Side-chain replacements in a minibinder against ribosomal protein uS8

The binder covered a surface of bacterial small ribosomal subunit protein uS8 made up of the amino terminus, the beginnings of two helices, and neighbouring strands and loops. Charged residues lay there among nonpolar side chains and exposed backbone.

Target sequence: MDPVADMLVTIKNGYMAKKAQVIIPYSKFKFEIAKILEKEQFIGKVTKKDSRLPAGKAKIEVELLYDKQKPKISEIKRVSKLGLRVYTKGKNIKGIKGGKGIIIISTPKGVMTGSQAKAKNLGGEVICQVW

Starting binder, 71 residues: MSEIFTEEEKKLLDQFKELVDYLKKNKPTKESIKKFEKLKEKLMDKAYSRDNPELGIKKWDAIMSVQNKLN

This is the structural model for those sequences.
Amino acid sequence: MDPVADMLVTIKNGYMAKKAQVIIPYSKFKFEIAKILEKEQFIGKVTKKDSRLPAGKAKIEVELLYDKQKPKISEIKRVSKLGLRVYTKGKNIKGIKGGKGIIIISTPKGVMTGSQAKAKNLGGEVICQVW
Amino acid sequence: MSEIFTEEEKKLLDQFKELVDYLKKNKPTKESIKKFEKLKEKLMDKAYSRDNPELGIKKWDAIMSVQNKLN
Repeated sequence: MDPVADMLVTIKNGYMAKKAQVIIPYSKFKFEIAKILEKEQFIGKVTKKDSRLPAGKAKIEVELLYDKQKPKISEIKRVSKLGLRVYTKGKNIKGIKGGKGIIIISTPKGVMTGSQAKAKNLGGEVICQVW
Repeated sequence: MSEIFTEEEKKLLDQFKELVDYLKKNKPTKESIKKFEKLKEKLMDKAYSRDNPELGIKKWDAIMSVQNKLN
């Protein structure tokens, strides 16, 4: 199973169940993606919770956000496949179709929105689209 | 092959290269895709470590160069 896809499904299912939060197994890569979602206000506070045990595994605690009981995320689309690449020399990253959302992209300098990558002339792998 | 990776990271990268070579020659299975994505996540964690950001950029480039052989 794709660890990033698992995280996105967990968040989507949490919203469908109207949960206040979801818990995701930690990785630095997943944490960086979640921090972008937090910054863009598609989810609430994102917190790394270390295990109290030396061999224990850290978790990502994700607060879910609702606007008048409506989830802040309408849709998440996992984009990445084997070999998918996106370069941002100014012409391959466009605004989200429909104008409402973001693209999250993995670049050499970090995980960021597509608009941030375009502004910095960075290319990278498209992770997901979020509305 | 990367001179920018630690010994532990070189072992991970070598496993990733072998799996990419396997995937070029064989149809993907659910198991091989799972192994690919788990190895990639571990390598991405190393590339996005903030201990040495300049090496992180080089690690990211190396990982993507290997992955791109599947195109």

All structures and outcomes here were computed predictions, and none was measured in an experiment. The binder met the target mainly through its second and third helices. Each trial made replacements in the current lead, initially the starting binder, and was compared with it.

1. K34E and D61F together were predicted to boost binding. In the binder's third helix, D61 had only grazed target P108, whereas F61 packed against it, a natural pairing of nonpolar rings. Position 34, in the second helix, just brushed target M1 before and after. Neither replacement could be credited alone, and both were carried into the new lead.

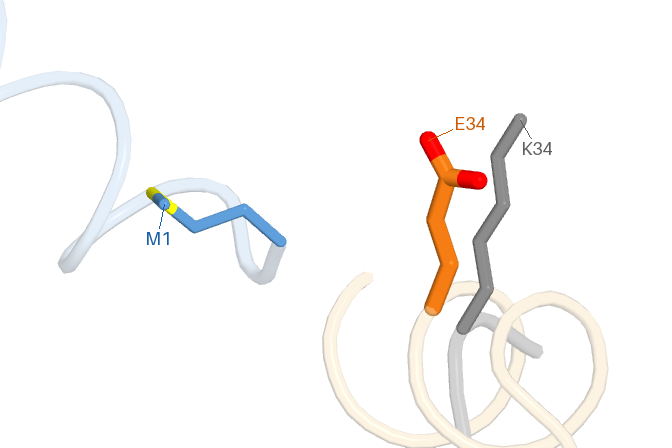
K34E beside target M1, with the old side chain gray, the new one orange and target residues blue. Here and below, any dashes link polar atoms that lie close in one sampled model; some don't hold up in repeat predictions, and the text doesn't count them.

2. K30R left predicted binding essentially unchanged. Neither lysine nor arginine at this second-helix position made a lasting contact with the target, and the positive charge was preserved. The current lead kept K30.

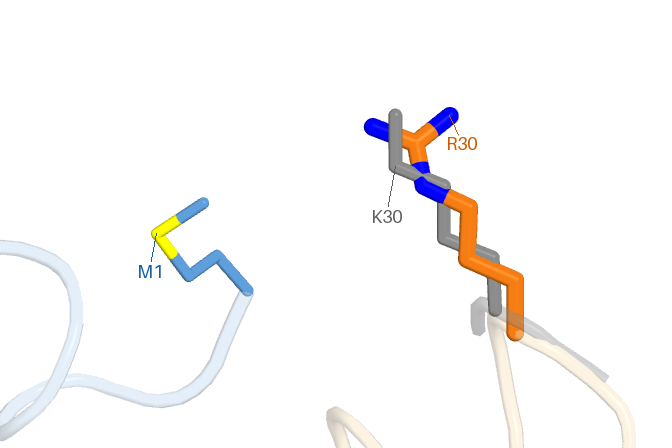
K30R, shown with target M1.

3. F61A made little difference to predicted binding. Alanine gave up the packing on target P108, so that contact appeared dispensable. The gain in trial 1 may instead have come from E34 or from removing D61. F61 stayed in the current lead.

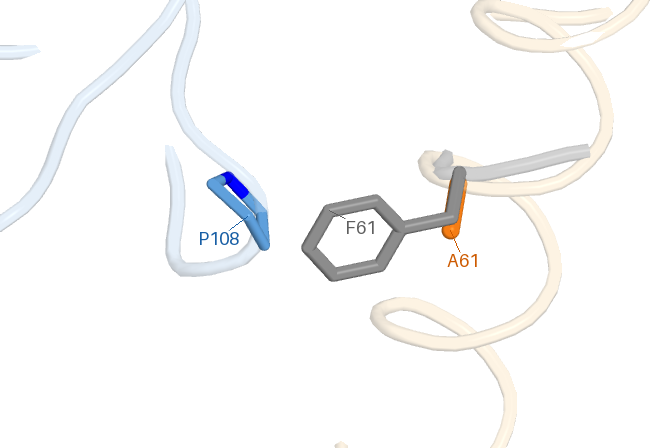
F61A beside target P108.

4. Y48W was predicted to diminish binding sharply. From the binder's second helix, Y48 had packed on target F29, G110 and V111 and formed hydrogen bonds to S106 and the T107 backbone. Tryptophan kept all but the S106 bond. Elsewhere, binder M44 lost target F29, and binder E37 took over from E41 against target P3. The larger ring, lacking a hydroxyl, probably fitted less well, and Y48 was retained.

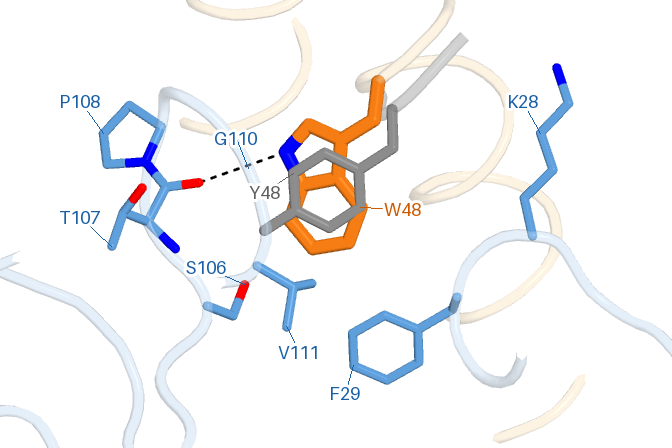
Y48W among target F29, S106, T107, G110 and V111.

5. Combining K40F with W60F greatly diminished predicted binding, leaving no reliable pose. Binder K40, in the second helix, had formed a salt bridge with target E125, though it also lay near the like-charged R85. Binder W60, in the third, had packed on target S106, T107, P108 and G124, with hydrogen bonds to S106 and the T107 backbone. Phenylalanine could supply neither the charge nor those bonds, but the blame could not be divided here. Both replacements were dropped.

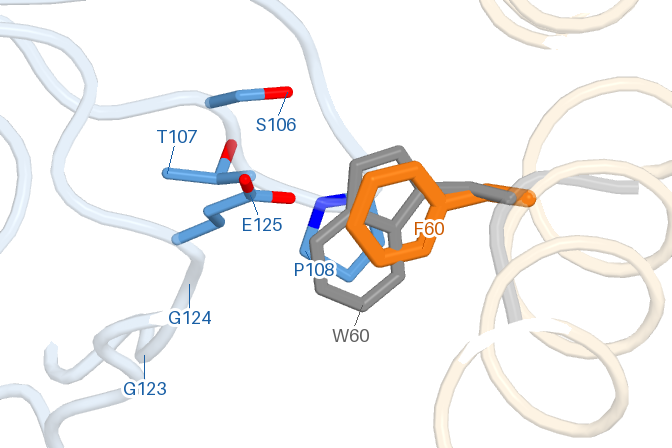
W60F with target S106, T107, P108 and G124.

6. W60N was predicted to diminish binding severely, and the binder could no longer be placed with confidence. Asparagine can donate hydrogen bonds, but it probably lacked the reach and broad face with which tryptophan had covered target S106 to P108. The current lead stood.

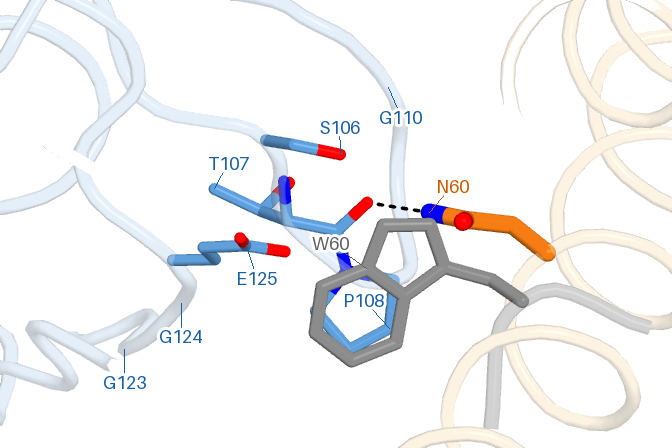
W60N with target S106, T107, P108 and G124.

7. With W60L, predicted binding was again greatly diminished, and no dependable pose emerged. Leucine is nonpolar but has neither a flat ring nor a side-chain donor for target S106 and T107, so hydrophobicity alone seemed insufficient. W60 was kept.

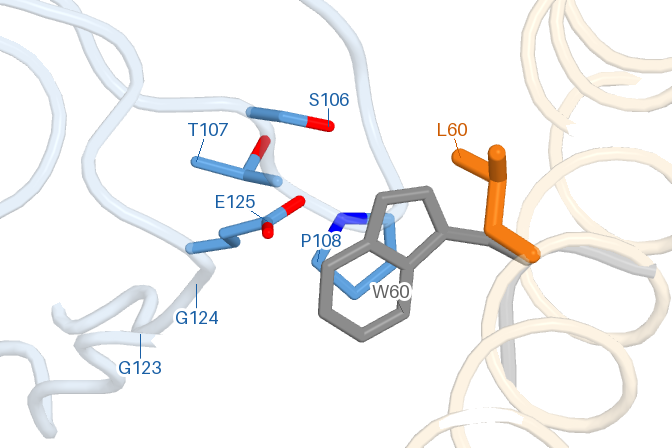
W60L laid onto the earlier design's pose, with target S106, T107, P108 and G124.

8. Y48R was predicted to diminish binding by a wide margin. Arginine preserved both hydrogen bonds and the contact with target G110, but lost the packing on F29 and V111. Other contacts shifted too: binder D45 gained a salt bridge with target K28, while binder E41 traded target P3 and S27 for the backbone of K28 and F29. Together with trial 4, this suggested that the site needed both tyrosine's ring and its hydroxyl. Y48 remained.

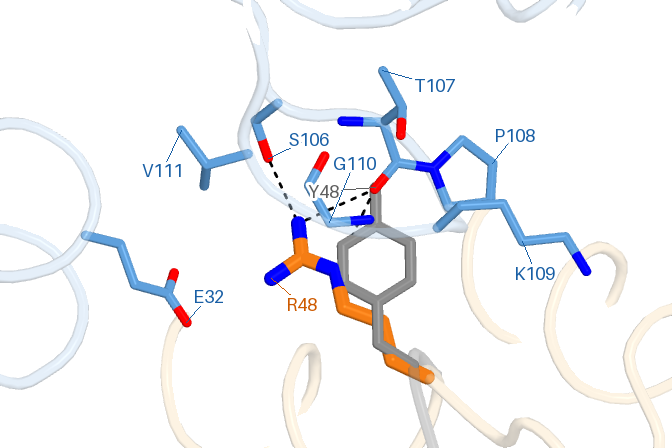
Y48R with the old binder laid onto the new pose, showing target S106, T107, G110 and V111.

9. I33V had no clear effect on predicted binding. Both side chains packed on target L82 from the binder's second helix, so this nonpolar contact apparently tolerated one carbon fewer. The current lead retained I33.

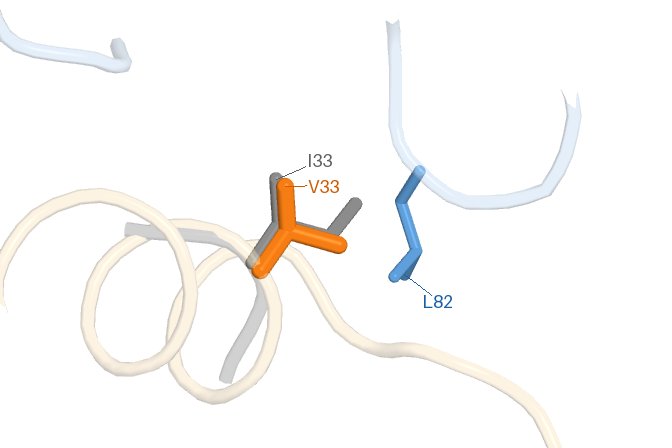
I33V beside target L82.

10. Predicted binding held about level with L23I. This first-helix position of the binder also touched target L82, and isoleucine preserved the contact with the same size and different branching. The replacement was not adopted.

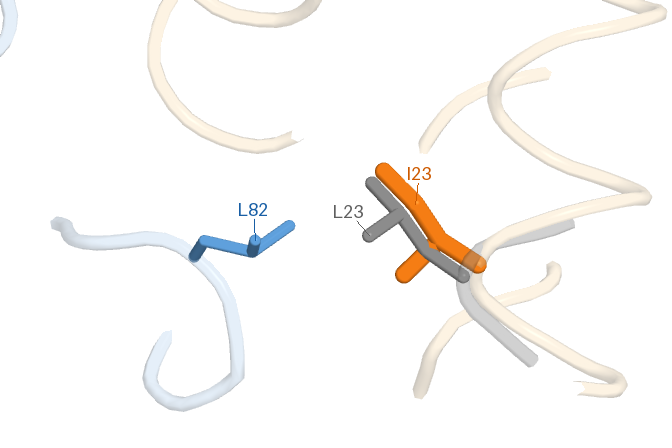
L23I beside target L82.

11. W60F on its own was predicted to diminish binding. Phenylalanine still packed on target S106, T107 and P108, but lost G124 and both hydrogen bonds, and binder N68 lost contact with target Y87. An aromatic ring thus seemed to do part of tryptophan's job. The milder decline than in trial 5 implied that K40F had added to the damage there. The current lead was unchanged.

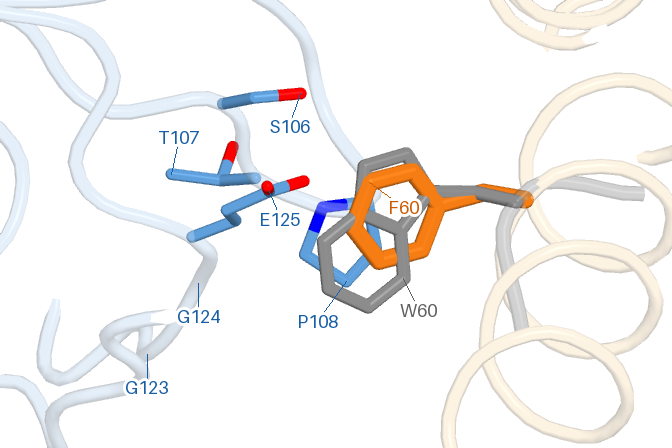
W60F with target S106, T107, P108 and G124.

12. W60G greatly diminished predicted binding and left the pose uncertain. Glycine removed the entire side chain that had lain against target S106 to P108, and may also have loosened the binder's third helix. It was discarded.

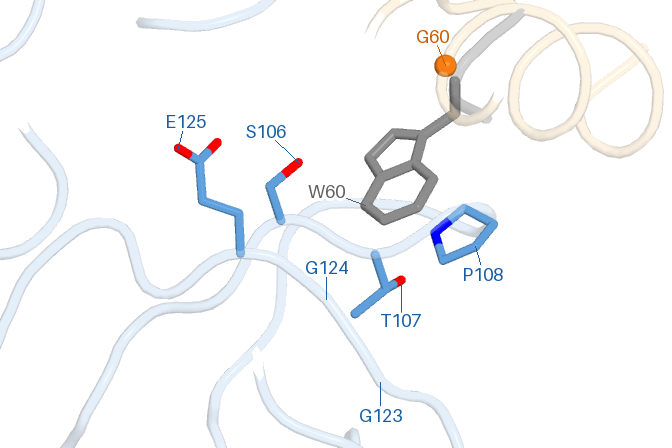
W60G laid onto the earlier design's pose, with target S106, T107, P108 and G124.

13. D45N was predicted to diminish binding. In the binder's second helix, D45 had packed on target S27 and K28 and hydrogen-bonded to the backbone of K28 and F29. Asparagine kept only the K28 packing and the F29 bond, and binder E41 also lost its packing on S27. A carboxylate probably suited the exposed backbone NH groups at the start of this target helix better than a neutral amide. D45 stayed.

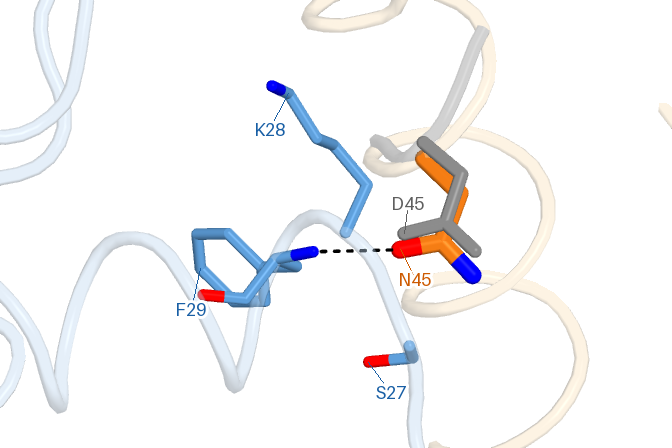
D45N beside target S27, K28 and F29.

14. The pair E37K and D45P was predicted to diminish binding heavily, and no trustworthy pose remained. Binder E37, in the second helix, had lain against the like-charged target D2 and formed a salt bridge with R85. Lysine might have suited the former but repelled the latter. Proline removed the D45 carboxylate and could have distorted the helix. Their separate effects were unresolved, and neither was kept.

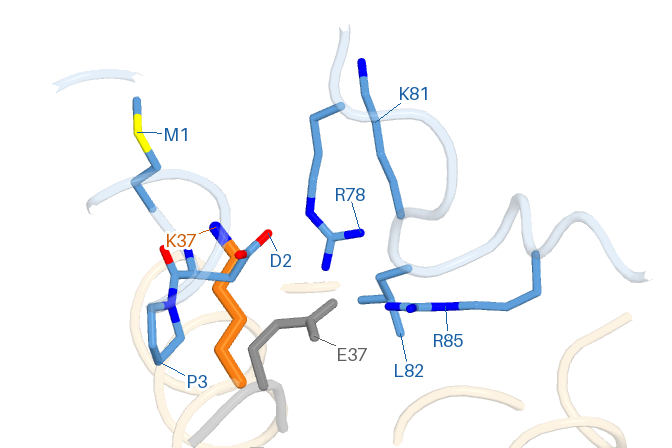
E37K laid onto the earlier design's pose, with target D2, K81 and R85.

15. E41N was predicted to boost binding. From the binder's second helix, E41 had packed on target P3, S27, F29 and K30, with a hydrogen bond to S27 and a salt bridge to K30. Asparagine kept just the P3 packing and the S27 bond, while binder D45 gained its own hydrogen bond to S27. The shorter, neutral side chain may have let D45 settle better, although the lost contacts made the gain hard to explain. This variant became the current lead.

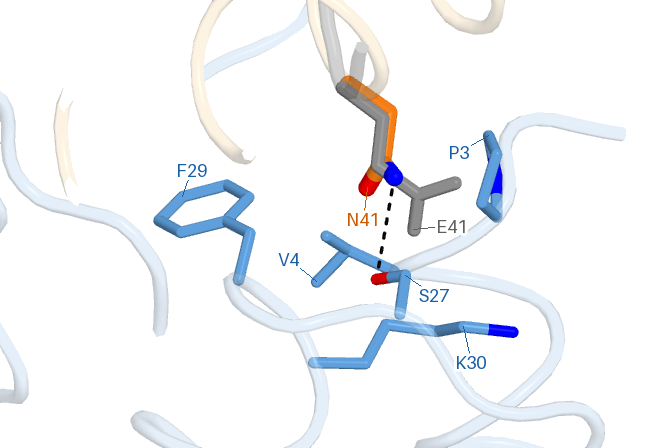
E41N among target P3, S27, F29 and K30.

16. K38L boosted predicted binding. Binder K38, in the second helix, had packed on target P3, whereas leucine only skimmed M1 and P3. Around target R85, binder E37 lost its salt bridge and Q67 its packing, while binder K40 was no longer near that like charge. Less repulsion might have helped, but the contacts offered no clear explanation. L38 was carried forward.

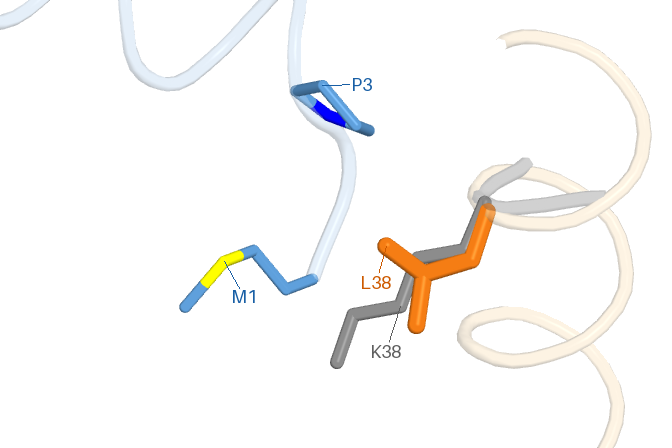
K38L near target M1 and P3.

The best design overall came from trial 16 and carried K34E, K38L, E41N and D61F. Its interface was modelled with confidence, and its predicted binding was far better than that of the starting binder.

Final binder: MSEIFTEEEKKLLDQFKELVDYLKKNKPTKESIEKFELLKNKLMDKAYSRDNPELGIKKWFAIMSVQNKLN

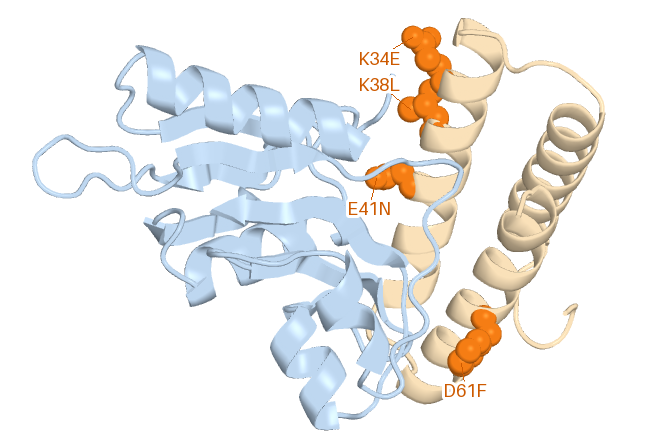
The final complex, with the target pale blue, the binder pale orange and side chains that differ from the start as orange spheres.

For this target, the predictions favored three anchors on the binder. Tryptophan at 60 and tyrosine at 48 each combined ring packing with hydrogen bonds to target S106 and the T107 backbone, and aspartate at 45 engaged the backbone of target K28 and F29. Binder K40, paired with target E125, also appeared worth keeping.

Around these anchors, the predictions favored a short, neutral asparagine at binder position 41, leucine over lysine at 38, and E34 with F61 as a pair, although the ring at 61 was dispensable. Binder positions 23 and 33 tolerated similar aliphatic side chains against target L82. The changes to avoid were shrinking W60, exchanging Y48 for a larger ring or a charged chain, and removing the carboxylate of D45.